Client: The target is a bacterial exonuclease: MDFVSIDFETADYARESACSIGLVKYQNGKVTGTYYSLIRPPVLYIRPDFTDIHGLTADDVKDAPVFADIWESSVKPFVGDFTLVAHNASFDMGVLRAALAWYELPVPRLRHFCTLSMSRRIWPEFKYHALTALAKQFKITYNAHNALDDARTCGKLVLMAAEKTGNTSGLEELAAATGIRIRHL

The starting binder is a nanobody, numbered sequentially along its chain: QVQLVETGGGSVQAGDSLTLSCAASERILDIYSLGWYRQVPGKEREPVAALSWSGGRTNYADSVEGRFTISRDNAKNTMYLRMSSLKPEDTAVYYCAAFEPSEDKSFLGYWGQGTQVTVSS

Modelled complex:
Amino acid sequence: MDFVSIDFETADYARESACSIGLVKYQNGKVTGTYYSLIRPPVLYIRPDFTDIHGLTADDVKDAPVFADIWESSVKPFVGDFTLVAHNASFDMGVLRAALAWYELPVPRLRHFCTLSMSRRIWPEFKYHALTALAKQFKITYNAHNALDDARTCGKLVLMAAEKTGNTSGLEELAAATGIRIRHL
Amino acid sequence: QVQLVETGGGSVQAGDSLTLSCAASERILDIYSLGWYRQVPGKEREPVAALSWSGGRTNYADSVEGRFTISRDNAKNTMYLRMSSLKPEDTAVYYCAAFEPSEDKSFLGYWGQGTQVTVSS
């Protein structure tokens, strides 16, 4: 199992408004690296509802790097050619694409896999499949709505699904067994 | 479908006050996240004011803080932006927006058609 789990927190409903990013690298089913950064969004403004969820204010991010600053130096090299994994991946891929577009950076050819779609297939008996609900169901203690902890919890769901289905050799095998397509960015 | 309709835009002089209204087609203003945004030609749409789901928290762009007030009247199913001490740089198309909460970060947004505010010096 080789993948990078990714999570963004955002400042507003604009897709480019990322204000933090968390990355967790998995190699052979083990965590081999982590990355976390605050991000200064293109407009320095965070909705109060979003602060209530993730705890970040404009003051927290006013001196943080912009996404362009960390993309070439940190995020892109960390991810490499690994498949990106996210809980509700269309959201995080939308944020990534919009953040790159804002700074006129090319969108890389990366694969992605959705743990929300996966969890609905593997655990259909659960009423709720939000990351916080699954963490509660599996008694995973984490700091919810922290981008790094969310990314780590998301990666744990992949490993748990692999064990449950007996498809521990690769993400492609797990995707086939769950009927979830690996998509391209 | 939720429809939002702005009214109250127009041309005013610097220093004047103006109140924008946003009527919703459904009773959603005490459930959805609410906001006012504006767009100057050639620029991206920017946030102006926000009101939380509970109605207890507000936030304002630095450029309008102390001059603008967001509010709502649930009985009239209408939200407002009261703008005072208007400046020429407040000239823009103003949009109201309402965002449906979601458990998985998927937020559905509904937008008004926009209303022009023009402030002459």

Consultant: Nothing here is measured; all structures and outcomes are computed predictions.

Client: The first mutant is E103P in the binder's CDR3, where E103 only grazes target A130. Does it reduce predicted affinity?

Consultant: Yes, the prediction drops, and no reliable pose emerges. With so little contact to lose, proline may be distorting the loop. The starting design remains the baseline.

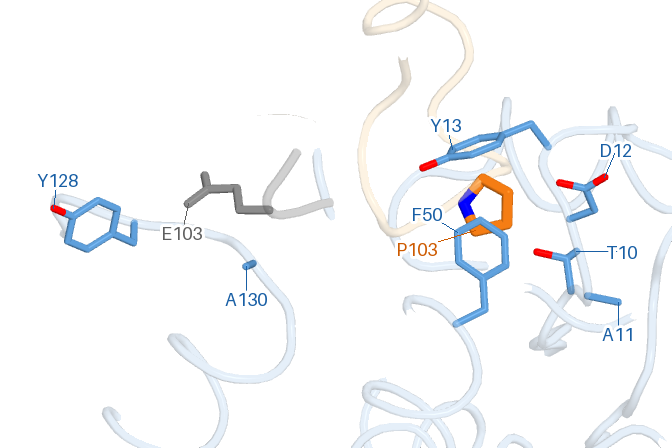
E103P overlaid on the baseline pose near target Y128 and A130, with the old side chain gray, the new one orange and target residues blue. Throughout, dashed lines are the polar contacts of just the one model drawn; only those that persist from model to model count as bonds in the text.

Client: In CDR2, N59 lies against target Y45 and P48 and hydrogen-bonds to the I46 backbone. With N59L, is modelled binding tightened or loosened?

Consultant: Tightened, by the look of the prediction, so this becomes the baseline. Leucine gives up the hydrogen bond but keeps both packing partners, whose rings probably prefer a nonpolar neighbor. Binder S33 and Y37 also gain hydrogen bonds to target R47, while S33 loses one to Y13.

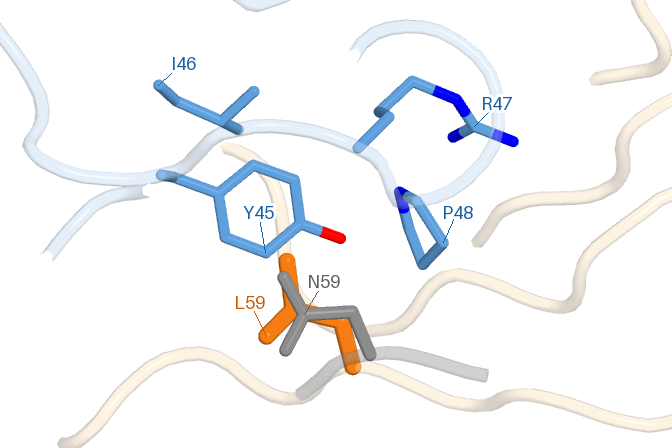
N59L beside target Y45, I46 and P48.

Client: Next is G35R+A50P. G35 in CDR1 skims target R47, and the backbone of A50 in CDR2 hydrogen-bonds to target Y45. Which should bind more tightly, mutant or baseline?

Consultant: The baseline, by a wide predicted margin. The mutant has no dependable pose. Arginine may crowd and repel target R47, and proline cannot donate a backbone hydrogen bond, so either could be responsible.

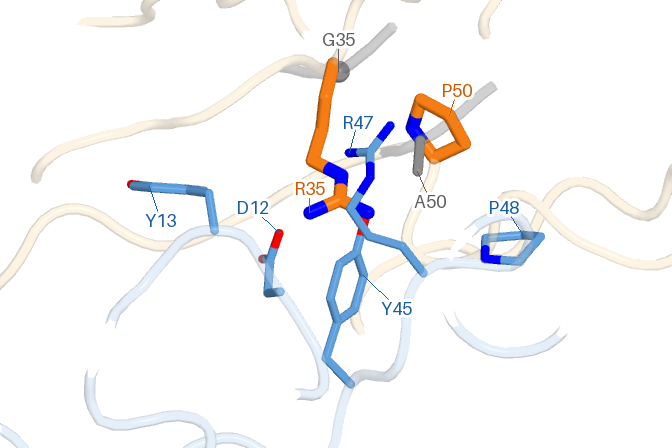
G35R+A50P overlaid on the baseline pose near target Y45 and R47.

Client: G109 in CDR3 has no lasting target contact. True or false: G109F is predicted to bind less tightly than the baseline.

Consultant: False; it is predicted to bind more tightly, and we keep it. F109 rests against target Y13, apparently adding aromatic packing where glycine offers none.

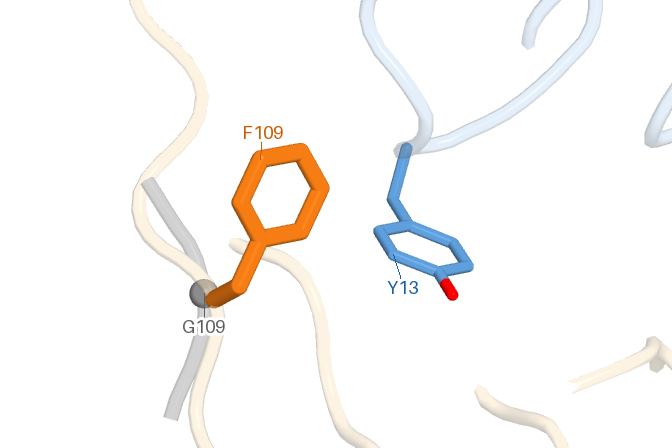
G109F beside target Y13.

Client: In CDR2, the W53 backbone hydrogen-bonds to target D49. R57 forms a salt bridge with target D52, touches P48 and hydrogen-bonds to its backbone. Does W53N+R57W lose predicted affinity?

Consultant: Yes, modelled affinity is lost, so the baseline stands. N53 makes no persistent contact, and W57 lies against target P48 and D49 without the salt bridge. Losing that charge pair is a plausible cause, though neither mutation is isolated.

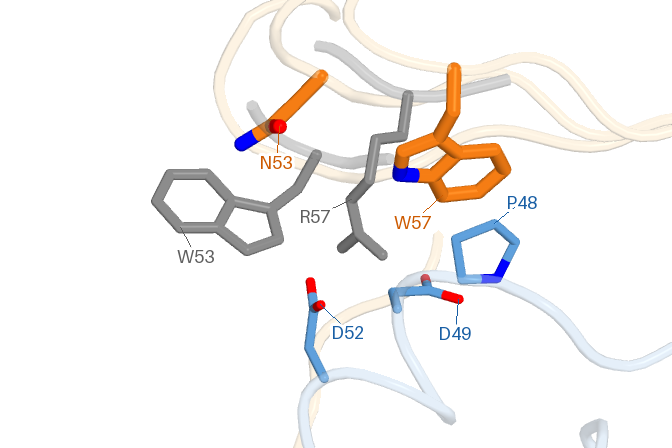
W53N+R57W near target P48, D49 and D52.

Client: G35R+W53Y changes the glycine skimming target R47 and the tryptophan bonded to target D49. Does the modelled binder become less sticky?

Consultant: Yes, far less sticky in the prediction, with no credible pose. Both mutants carrying G35R fare this way, which casts suspicion on it without clearing W53Y.

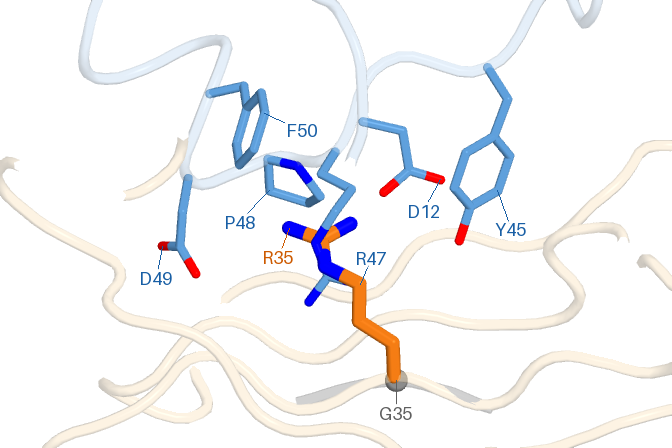
G35R overlaid on the baseline pose near target D12 and R47.

Client: L59N puts asparagine back where the binder's leucine meets target Y45 and P48. Does it reduce predicted affinity?

Consultant: Yes, the prediction falls sharply, so leucine stays. The hydrogen bond to the target I46 backbone returns, but binder R57 loses its bond to the P48 backbone and F107 loses touch with target I53. Nonpolar packing seems worth more here than the restored bond.

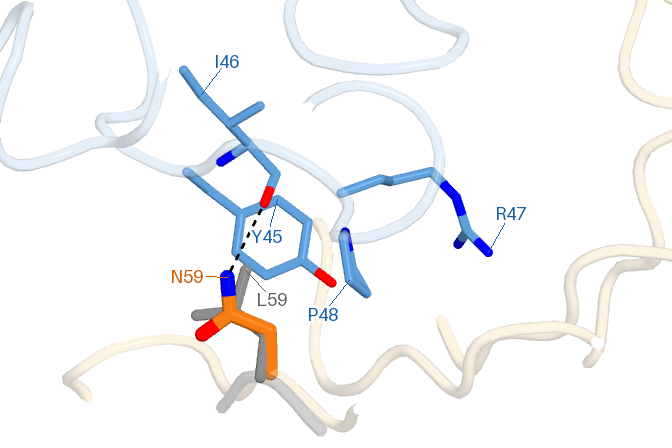
L59N beside target Y45, I46 and P48.

Client: S52 in CDR2 just brushes target P48 and D49. With S52K, is modelled binding tightened or loosened?

Consultant: Greatly loosened in the model, which finds no convincing pose. Target D49 and D52 offer negative charge nearby, but there may be no room for lysine.

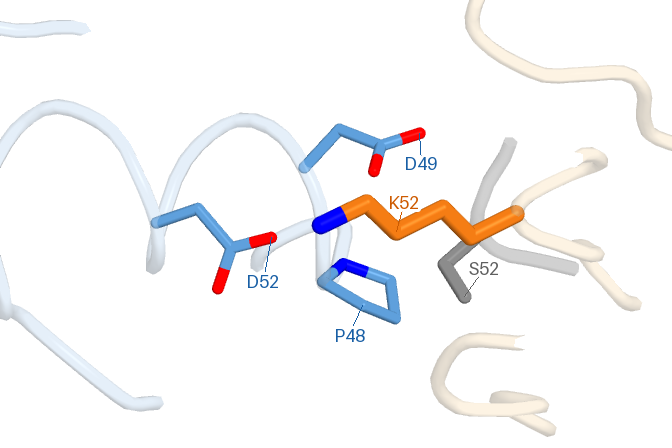
S52K overlaid on the baseline pose near target P48, D49 and D52.

Client: S33 in CDR1 hydrogen-bonds to target R47 and D49 and sits against D49. Which should bind more tightly, S33T or the baseline?

Consultant: The baseline is predicted to, by far. Threonine keeps the hydroxyl, yet no trustworthy pose results. Its extra methyl group may not fit this snug polar site.

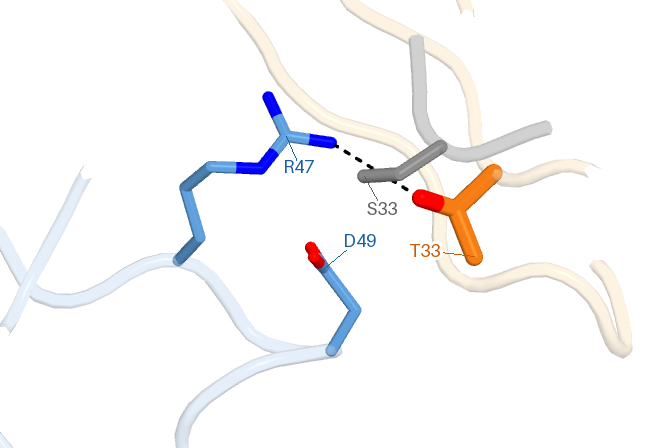
S33T beside target R47 and D49.

Client: S33Y+W53R replaces that serine along with the tryptophan whose backbone bonds to target D49. True or false: it is predicted to bind less tightly than the baseline.

Consultant: True, much less tightly in the prediction, and its placement is uncertain. If threonine is too bulky at 33, tyrosine should be too, but the effect of W53R cannot be separated.

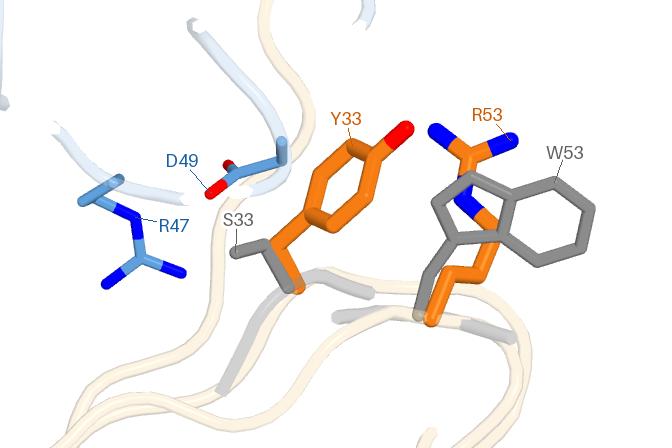
S33Y+W53R near target R47 and D49.

Client: Binder L59 rests on target Y45 and P48, while E103 grazes target A130 and T132. Does L59W+E103W lose predicted affinity?

Consultant: Yes, a great deal of modelled affinity is lost, along with any reliable pose. Tryptophan may overfill the space that suits leucine, or disturb CDR3 at 103; the pair cannot tell us which.

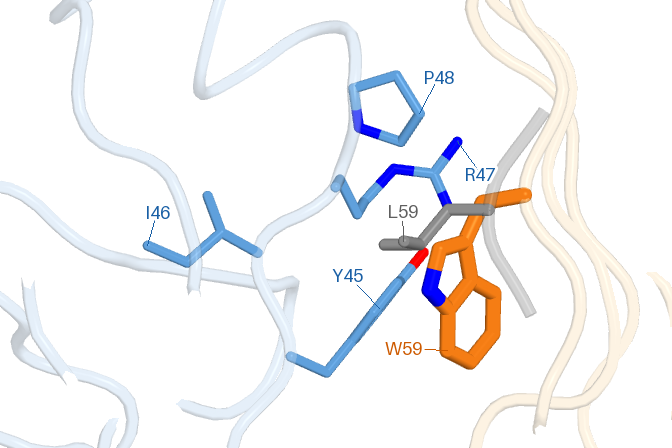
L59W beside target Y45 and P48.

Client: A50H changes the CDR2 alanine whose backbone bonds to target Y45. Does the modelled binder become less sticky?

Consultant: Yes, much less sticky by prediction, with no settled pose. Histidine could still make that backbone bond, so its ring more likely crowds the target's stretch from Y45 to P48.

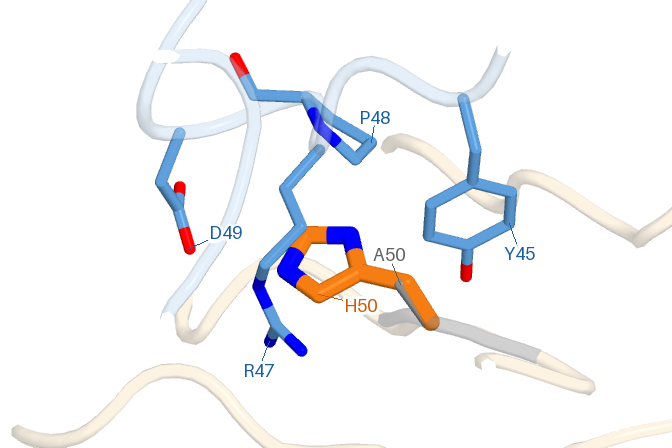
A50H overlaid on the baseline pose near target Y45, R47 and P48.

Client: G35F alone replaces the CDR1 glycine skimming target R47. Does it reduce predicted affinity?

Consultant: Yes, the predicted loss is large, and the pose is unreliable. Phenylalanine is uncharged, so bulk is the simplest explanation covering both this and the G35R mutants. Glycine probably leaves room for target R47.

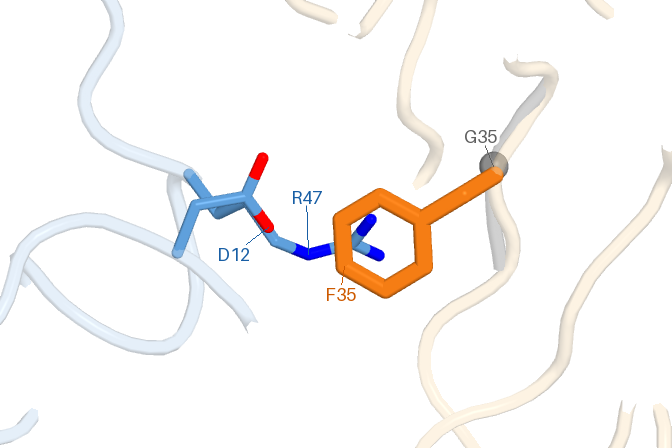
G35F overlaid on the baseline pose near target D12 and R47.

Client: S33N offers an amide in place of the binder hydroxyl bonded to target R47 and D49. Is modelled binding tightened or loosened?

Consultant: Loosened considerably, judging by the prediction, with no dependable pose. Every replacement tried at 33 is larger than serine, so hydrogen-bonding ability seems insufficient without its small size.

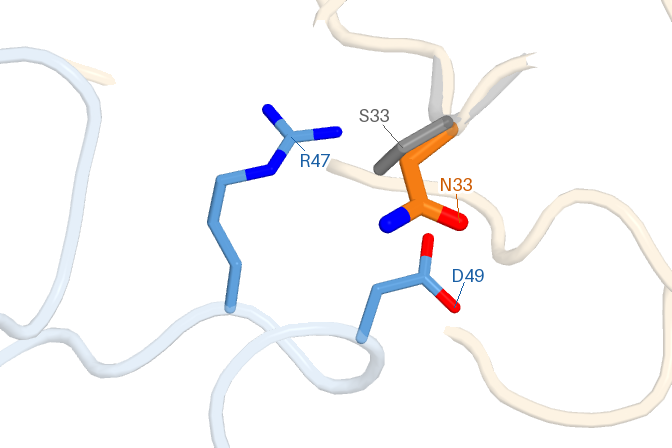
S33N overlaid on the baseline pose near target R47 and D49.

Client: Now R57K+S106D. Binder R57 pairs with target D52, touches P48 and bonds to its backbone; S106 in CDR3 hydrogen-bonds to target N88. Which should bind more tightly, mutant or baseline?

Consultant: The mutant is predicted to, and becomes the baseline. K57 loses the backbone bond but keeps the packing and salt bridge. D106 forms a salt bridge with target R15, and binder E103 gains a hydrogen bond to T132. The added charge pair may explain the gain, though neither mutation appears alone.

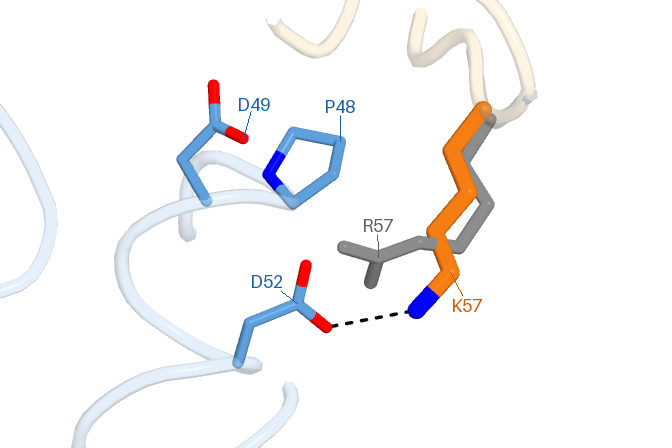
R57K near target P48, D49 and D52.

Client: I28 and I31 in CDR1 have no lasting target contact, while W53 now lies against target D49 and hydrogen-bonds to it through backbone and side chain. True or false: I28V+I31D+W53G is predicted to bind less tightly than the baseline.

Consultant: False; predicted binding is tighter, and all three carry forward. V28 and D31 make no steady contact either, and G53 hardly reaches target D49. Binder A50 gains packing with target R47 and F99 with D49, but S33 loses its bond to R47 and its packing with D49, and K105 its salt bridge with E9. These contacts do not explain the improvement.

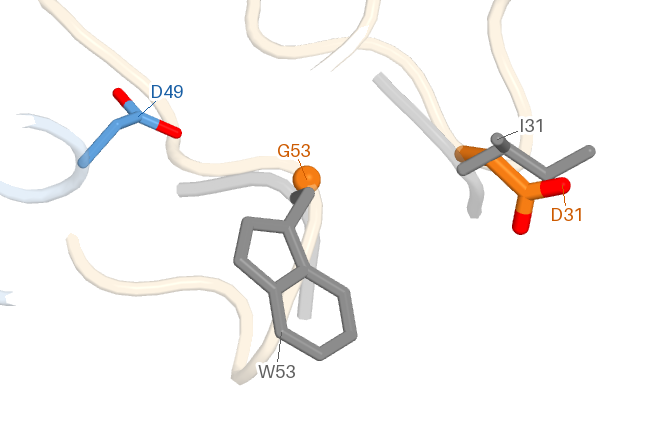
I31D+W53G with target D49.

Client: In CDR3, F107 lies against target F50 and I53, and F109 against target Y13 and F50. Does F107R+F109W lose predicted affinity?

Consultant: No, it gains modelled affinity, and we keep both. R107 still touches target F50, while W109 spans Y13 and R47. Binder E103 trades target T132 for H145, and K105 regains its salt bridge with E9. The broader ring and the shifted CDR3 contacts may both help, but neither mutation can take sole credit.

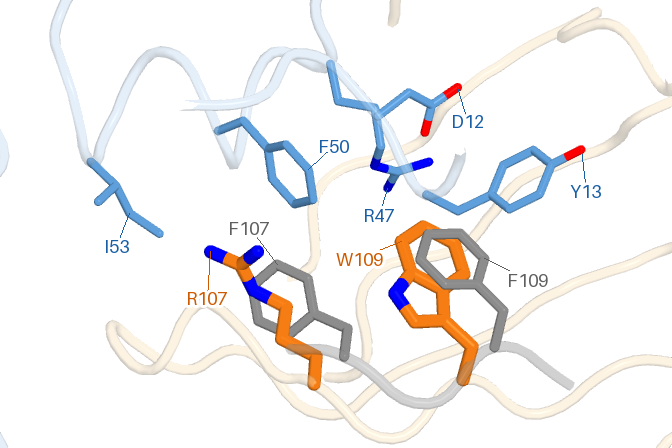
F107R+F109W near target Y13, R47, F50 and I53.

Client: Which design is best overall?

Consultant: That last mutant, which is predicted to bind far better than the start, with a confidently modelled interface. It carries I28V+I31D+W53G+R57K+N59L+S106D+F107R+G109W.

Its sequence is: QVQLVETGGGSVQAGDSLTLSCAASERVLDDYSLGWYRQVPGKEREPVAALSGSGGKTLYADSVEGRFTISRDNAKNTMYLRMSSLKPEDTAVYYCAAFEPSEDKDRLWYWGQGTQVTVSS

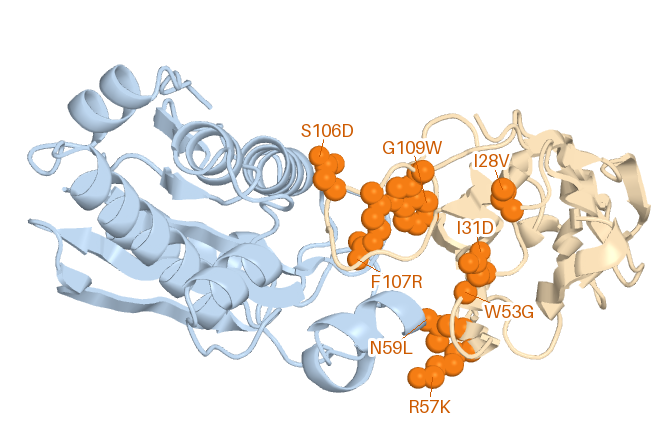
The final complex, with the target pale blue, the binder pale orange and side chains that differ from the start as orange spheres.

Client: What does this target want from a binder?

Consultant: The predictions favor a close fit along target Y45 to D49, with small binder residues facing it: serine at 33 to hydrogen-bond to D49, glycine at 35, alanine at 50 and serine at 52. They favor a medium-sized nonpolar residue, leucine, at 59 against target Y45 and P48, and an aromatic at 109 against Y13. Binder Y37, R45 and W111 also surround that tyrosine, while F99 meets target R47 and F50.

Complementary charges complete the modelled interface: binder K57 with target D52, D106 with R15, and K105 with D7 and E9. The evidence for 57 and 106 comes from paired mutations, and 105 is never varied.

The predictions argue against larger side chains at binder 33, 35, 50 and 52, asparagine at 59 and proline at 103. Tryptophan at 57, 59 or 103 is also suspect, though seen only in combinations.